Designing a nanobody against Arabidopsis LURP-one-related 7

This site on Protein LURP-one-related 7, from Arabidopsis thaliana, mixes greasy side chains with lysines, arginines and exposed backbone. A binder must cover the nonpolar surface without stranding polar groups away from water. All structures and binding outcomes here are computed, not measured.

Target sequence: MADSETPYHPDPEDLRRIPVDLFASKKLPGLSSGDLGFADSSEHLVFILRKSSSSLKSLLDSSGVPLFSISRLHNGVWELHKGDVEKRKDLVLTVKRTSKRFSKTESEVSFAGESSENLVIKGVPFQKSCTIYSQDSIVAQTSLMYKLRQIYVGRSKFRLTIFPGSIDHSLVVAMVAIFLQG

Starting nanobody: ELQLVESGGGLVQAGGSLTVSCAASGFTFDDYAMGWSRQAPGKERELVAGITSGGSTYYADTVKGRFTISRDNAKNTLYLQMNSLKPEDTAMYYCAADLYFGEWSGDFDYWGQGTQVTVSG

Co-folded model of the target and the binder:
């Protein structure tokens, strides 16, 4: 039985114990034209993806504060840097395609520094199919909401489920945004 | 204003080949996922092929191995090379665009006027 008293923003410890759903959409309350929003089930914005230039995009929090900048290099590698596009700081991770068979794509996420644990993303980018793996565990997974969009007036394009774990939700969203564009 | 203009349709014999193209203007082409959808008379529109801004492709099972989608971001042009054409491929072919991510459902934000492909025999 669902706990009707649990707010959307539970205690951080509680949040780590249950999966979190975010809904990607181009049309949400408070979202500017040209932005892509990631919202909770009540359509409150949590993250915003915004184009900064032809090769650069920003991931912002709900208040519009820049969290990361996303850049696509001409060799097809994607980079995630901390901070705004104008004041890009440390490299956080790279995403590189490692396999492509017809529509199926695999990419590897490499974190900056000495971390030896890479993540693998598998899916079909054009179909918004994306599953992020940490070794044998699923970190996050997308699902299509086309039928739900037809029932609701909303403009949700897909659902992103983030499973309990140690990886920051903003990094998961950035990885999904990169994979589905690449 | 955002515009998508298809060209290159026509009449072709079964087993033949044809390339249709889509000229895009009025937006930053590189940021858009692009697709080709087709609609035959009396049938629902279906997504035929798609390509992300980063170049990842999608093909419907009915065209896989015969059709090739490509984009030239320098020329703001989307292409569909159609080989081994069958009468069942006869349809109006529409260029479509959606910001950032592809659209599996075929419910793109922007559409061209279409170009007719007719496969005889």
């Amino acid at each position: 039985m669902a706990d009707s008293e649990t707010p959307y923003h539970p205690d951080p410890e509680d949040l780590r114990r249950i999966p979190v759903d975010l809904f990607a959409s181009k049309k949400l309350p408070g979202l500017s034209s040209g932005d892509l929003g990631f919202a909770d089930s009540s359509e409150h914005l949590v993250f915003i993806l915004r184009k900064s230039s032809s090769s650069l995009k920003s991931l912002l929090d709900s208040s519009g504060v820049p969290l990361f900048s996303i850049s696509r290099l001409h060799n097809g590698v994607w980079e995630l840097h901390k901070g705004d596009v104008e004041k890009r700081k440390d490299l956080v991770l790279t995403v590189k395609r490692t396999s492509k068979r017809f529509s199926k794509t695999e990419s590897e996420v490499s974190f900056a520094g000495e971390s030896s644990e890479n993540l693998v993303i598998k899916g079909v980018p054009f179909q918004k199919s994306c599953t992020i793996y940490s070794q044998d565990s699923i970190v996050a997974q997308t699902s299509l909401m086309y039928k739900l969009r037809q029932i609701y007036v909303g403009r949700s394009k897909f659902r992103l489920t983030i499973f309990p774990g140690s990886i920051d939700h903003s990094l998961v969203v950035a990885m999904v945004a990169i994979f589905l564009q690449g | 204003e955002l515009q998508l203009v298809e060209s290159g349709g026509g009449l072709v014999q079964a087993g033949g080949s044809l390339t249709v193209s889509c000229a895009a203007s009025g937006f930053t082409f590189d940021d858009y996922a692009m697709g080709w959808s087709r609609q035959a008379p009396g049938k629902e529109r279906e997504l035929v092929a798609g390509i992300t801004s980063g170049g990842s492709t999608y093909y419907a099972d009915t065209v896989k191995g015969r059709f090739t989608i490509s984009r030239d971001n320098a020329k703001n042009t989307l292409y569909l090379q159609m080989n081994s054409l069958k009468p069942e491929d006869t349809a109006m072919y529409y260029c479509a665009a959606d910001l950032y991510f592809g659209e599996w459902s075929g419910d793109f934000d922007y559409w061209g006027q279409g170009t007719q492909v007719t496969v005889s025999g």

Numbering is sequential along each chain, not by an antibody scheme. Each trial modifies the baseline, the best design so far.

1. Is G50->W + F101->L an upgrade over the baseline? In CDR2, G50 grazes target F126; in CDR3, F101 nestles among target L36, K128, F158, A177, L180 and Q181. Prediction: No, a large downgrade. No reliable pose emerges. Leucine may underfill the pocket, or tryptophan may crowd the interface.

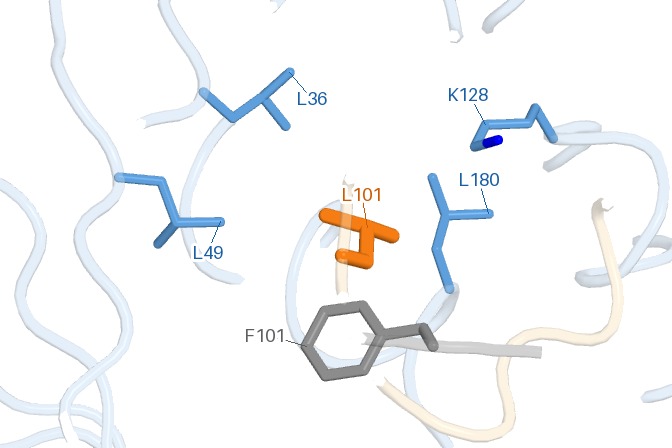
F101->L near target L36, L49, K128 and L180, binders superimposed, with the old side chain gray, the new orange and target residues blue. Throughout, dashed lines are the polar contacts of just the one model drawn; a bond that most other predictions lack is treated as absent in the text.

2. Would you expect Y100->N + G102->I to loosen the binder's hold? In CDR3, Y100 touches target L36, L49 and K57 and hydrogen-bonds to target backbone, while G102's backbone bonds to target K128. Prediction: Yes, it loosens greatly. The binder cannot be placed confidently. Lost aromatic packing or lost glycine flexibility could be responsible.

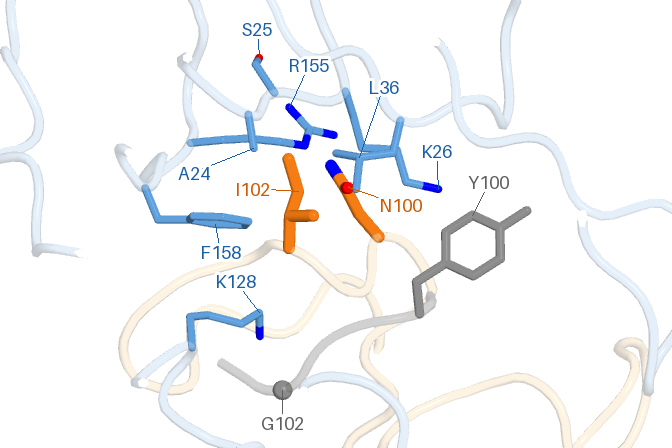
Y100->N + G102->I near target K26, L36, K128 and F158, binders superimposed.

3. In which direction does S53->E + L99->Q push binding? CDR2's S53 hydrogen-bonds to target R72 and Q181; CDR3's L99 rests against target G34. Prediction: Upward, and both are kept. E53 retains those partners and packs against Q181, while Q99 bonds to target G34's backbone and touches target K51. Either may suit these polar, basic surroundings better.

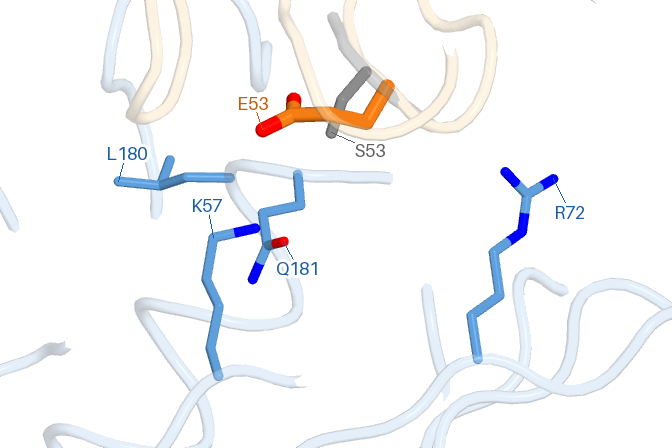
S53->E beside target K57, R72, L180 and Q181.

4. What is the binding outcome of E53->S + T57->I? In CDR2, E53 contacts target R72 and Q181, and T57's backbone bonds to target S103. Prediction: No meaningful shift, so the baseline stays. Both positions keep their backbone bonds, which may explain the tolerance.

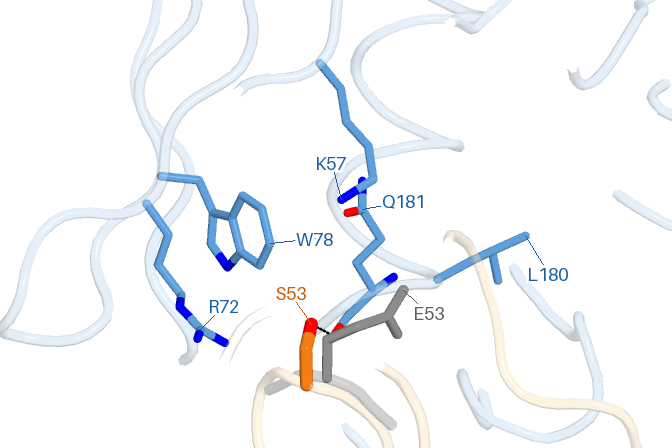
E53->S beside target K57, R72, W78 and Q181.

5. With W104->Y, does the binder hold on any differently? This CDR3 tryptophan lies against target Q127 and L144. Prediction: Yes, it holds on better, and Y104 is kept. Tyrosine retains only the Q127 contact. A smaller ring may fit more easily, but the contacts do not explain the gain.

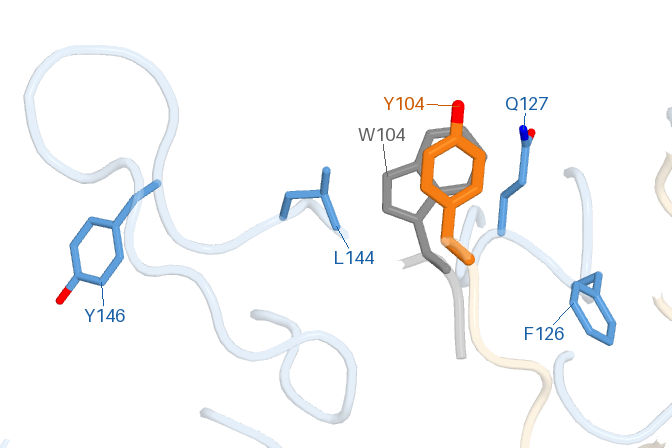
W104->Y near target F126, Q127, L144 and Y146.

6. Is Y104->W + S105->P an upgrade? Y104 touches target Q127, while its CDR3 neighbor S105 has no lasting partner. Prediction: No, a downgrade. W104 meets target L144 and Y146, and P105 meets target Q127, K128 and L144, but binder E103 loses its salt bridge to K128. That loss, or simply restoring tryptophan, may outweigh the added packing.

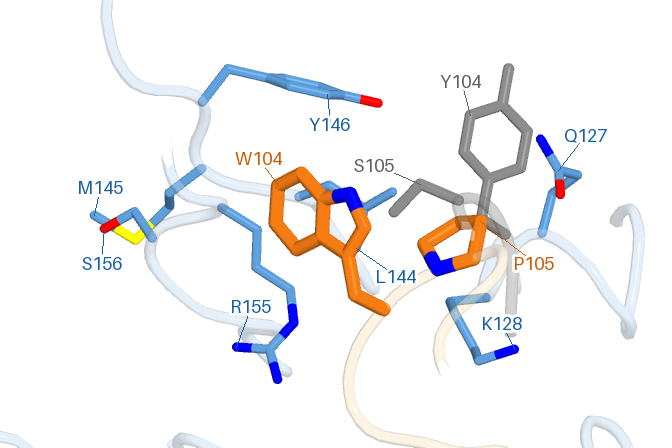
Y104->W + S105->P near target Q127, K128, L144 and Y146, binders superimposed.

7. Would you expect A33->S + Y100->W to loosen the hold? CDR1's A33 makes no regular contact; Y100 lies against target G34, D35, L36, L49 and K51. Prediction: No, the hold is about unchanged, and neither is kept. S33 brushes target F126. W100 also reaches target K26, R50 and K57 but gives up tyrosine's bond to K51's backbone, perhaps an even trade.

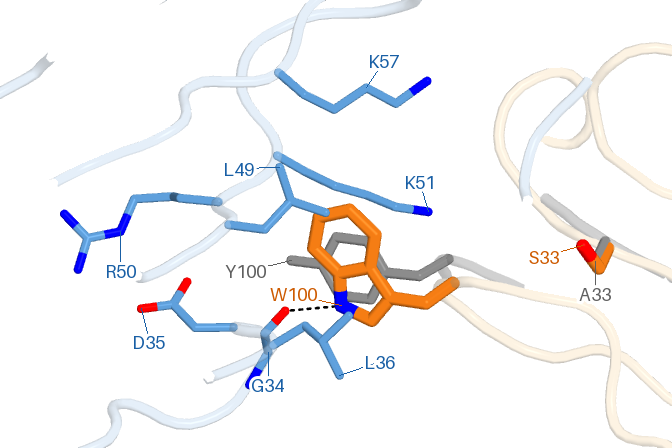
A33->S + Y100->W with target G34, L36, L49 and K51.

8. In which direction does F27->S + T28->I + Y100->W push binding? Neither CDR1 residue, F27 or T28, consistently touches the target; Y100 covers the patch around target L36 and L49. Prediction: It stays about level, and the baseline stands. W100 again spreads further, S27 remains unengaged, and I28 skims target S53 and S55. Binder E53 loses a salt bridge to target R72, possibly offsetting the extra packing.

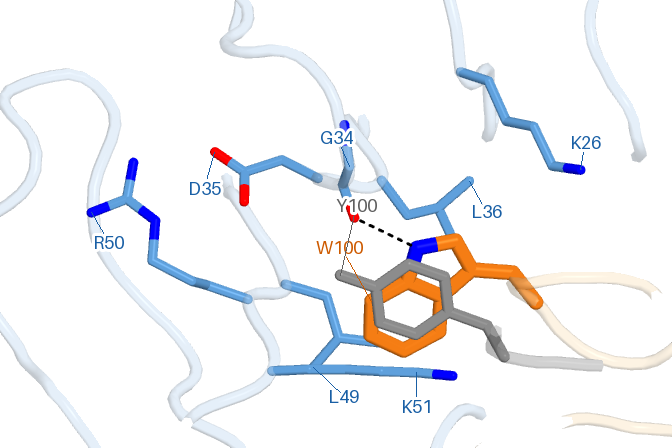
Y100->W among target K26, L36, L49, R50 and K51.

9. What is the binding outcome of D30->E + G35->A + Y100->W? In CDR1, D30 grazes target R72 and G35 lacks a stable contact; Y100 occupies the same patch. Prediction: A slight improvement, and all three carry forward. E30 hydrogen-bonds to target S54, A35 brushes target F126, and W100 packs broadly. Since earlier W100 variants are neutral, the CDR1 substitutions may supply the edge.

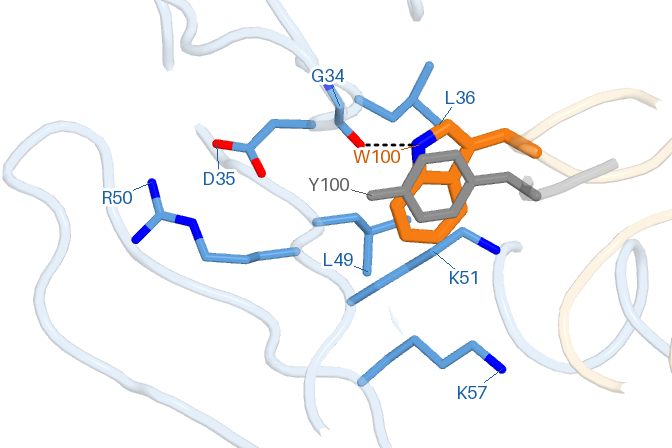
Y100->W among target L36, L49, R50, K51 and K57.

10. With E30->L + D98->Y + W100->Y, does the binder hold on any differently? E30 bonds to target S54, CDR3's D98 forms salt bridges with target K26 and K157, and W100 covers target L36 and L49. Prediction: Yes, it loses much of its hold. L30 touches target S55, Y98 meets target F126, and Y100 stays on its patch. Earlier baselines tolerate Y100, so losing D98's charge pairs is the likeliest cause, though it is not tested alone.

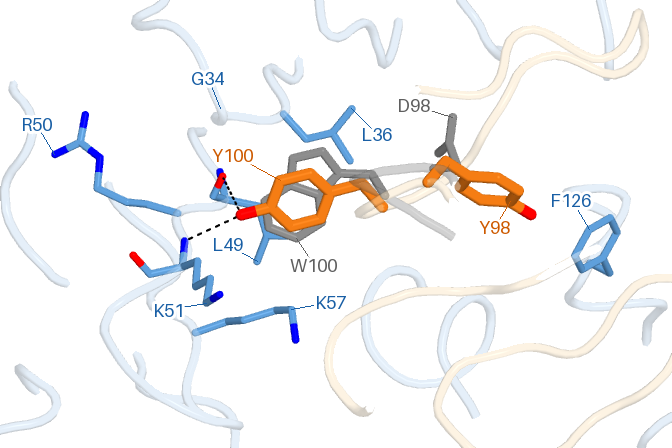
D98->Y + W100->Y with target L36, L49, K51 and F126.

11. Is E30->D + A35->G + S56->N an upgrade? E30 bonds to target S54, A35 grazes target F126, and CDR2's S56 contacts target R97, P125 and G182. Prediction: No, a sideways move that is not kept. N56 adds hydrogen bonds to target K100 and T105, while the two reversions give up their S54 and F126 contacts. These small effects may cancel.

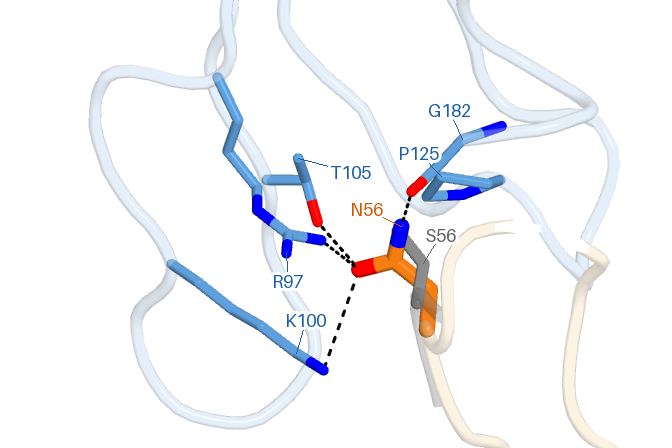
S56->N among target R97, K100, T105, P125 and G182.

12. Would you expect E30->D + A35->G + E103->M to loosen the hold? E30 and A35 meet target S54 and F126; CDR3's E103 pairs with target K128 and K157. Prediction: Yes, it loosens. Methionine touches target K128 and S156 but cannot form salt bridges. The same reversions appear in neutral trial 11, which points toward the missing charge.

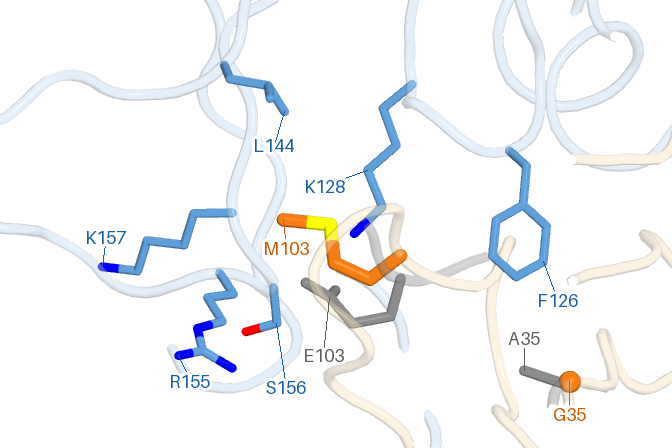
A35->G + E103->M with target F126, K128, S156 and K157.

13. In which direction does E30->D + A35->G + E103->Y push binding? The starting contacts are the same, including E103's bridges to target K128 and K157. Prediction: Downward. Tyrosine lies against target K26, K128 and S156 and hydrogen-bonds to S156. Even these additions apparently cannot replace a carboxylate between lysines.

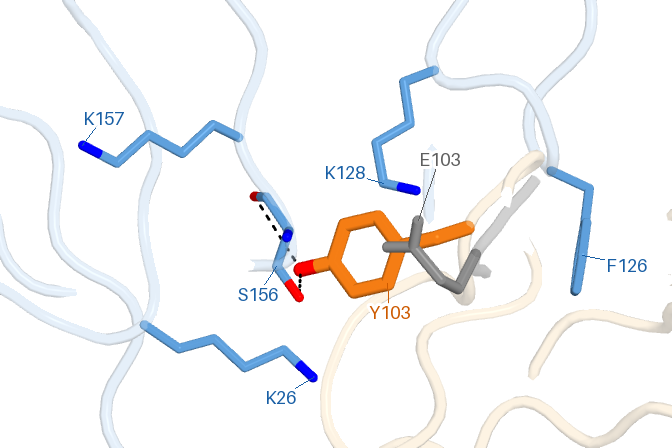
E103->Y near target K26, K128, S156 and K157.

14. What is the binding outcome of F27->R + E30->D + K64->R? E30 bonds to target S54, while F27 and framework K64 have no regular partners. Prediction: A slight improvement, and all three are kept. R27 stays unengaged, D30 skims target S54 and R72, and R64 settles against target F102. Arginine's flat, charged group suits aromatic rings, a plausible but unisolated source of the gain.

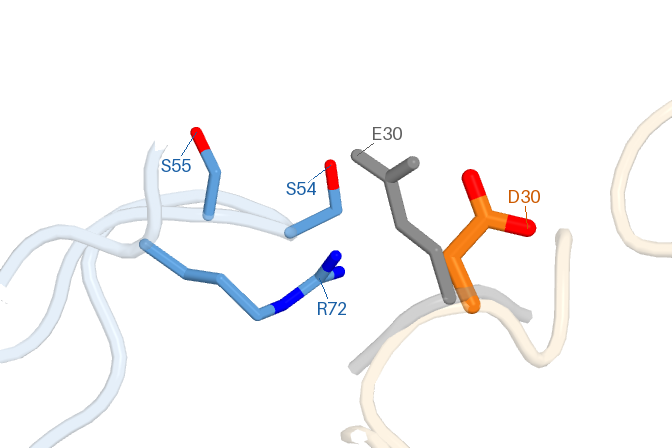
E30->D near target S54, S55 and R72.

15. With R64->K + A96->V + Y104->W, does the binder hold on any differently? R64 touches target F102, Y104 touches target L144, and CDR3's A96 has no lasting contact. Prediction: Yes, it loses hold. K64 and V96 are unengaged, while W104 reaches target L144, Y146 and K147. The lost F102 contact and the bulkier ring may both contribute.

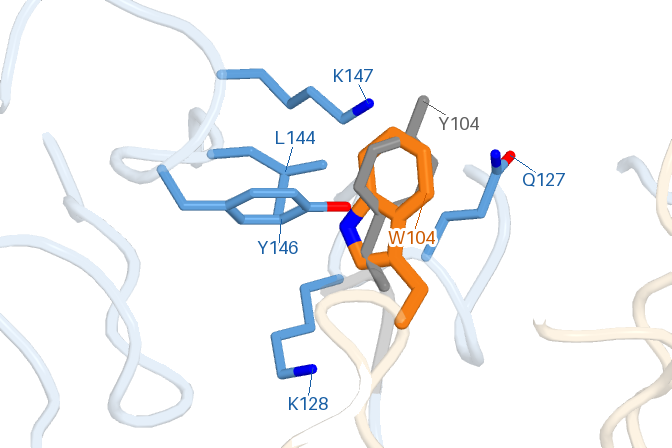
Y104->W near target Q127, L144, Y146 and K147.

16. Is E53->Q + R64->K + Y104->W an upgrade? E53 now forms salt bridges with target K57 and R72; R64 and Y104 touch target F102 and L144. Prediction: No, a slight downgrade. Q53 makes backbone bonds but no bridges, K64 leaves F102, and W104 only brushes target Q127 and K128. A new bridge from binder D30 to target R72 may soften the loss.

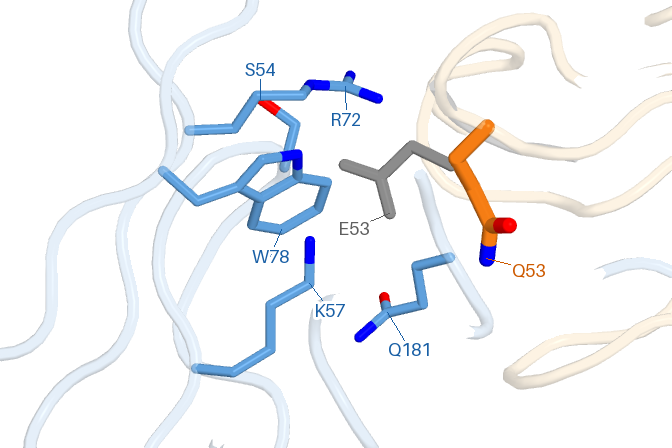
E53->Q near target K57, R72, W78 and Q181.

The best design comes from trial 14 and carries F27->R + G35->A + S53->E + K64->R + L99->Q + Y100->W + W104->Y. It has a confidently modelled interface and is predicted to bind far better than the start.

Final nanobody: ELQLVESGGGLVQAGGSLTVSCAASGRTFDDYAMAWSRQAPGKERELVAGITEGGSTYYADTVRGRFTISRDNAKNTLYLQMNSLKPEDTAMYYCAADQWFGEYSGDFDYWGQGTQVTVSG

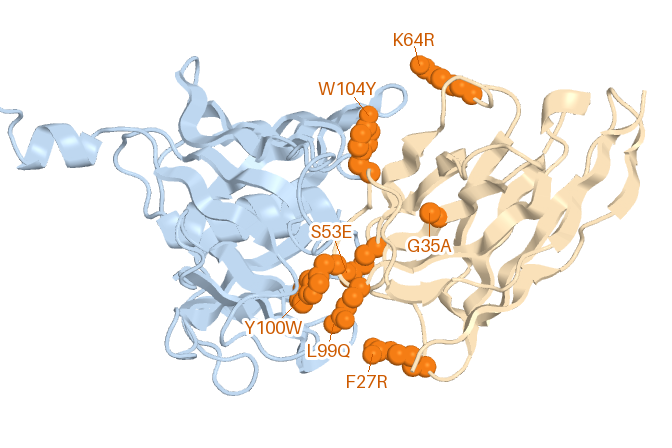
The final complex, target pale blue and binder pale orange, with substituted side chains as orange spheres.

The predictions favor an aromatic CDR3 core flanked by acids. Binder position 100 takes tryptophan or tyrosine over target L36 and L49, and F101 fills the pocket by target F158, A177 and L180. Binder D98 and E103 pair with target K26 and K128. At binder position 104, tyrosine beats tryptophan, the only preference tested alone.

Around this core, CDR2 hydrogen-bonds to target R97, Q181 and G182, largely through backbone atoms, and tolerates some variation at positions 53, 56 and 57. Binder L47, T52, Y58 and F108 surround target F126, and R64 may add a little against target F102. The predictions argue against replacing the acids at 98 and 103 with neutral side chains, and against combinations that shrink the core aromatics while enlarging binder G50 or G102. Extra contacts alone do not ensure better predicted binding.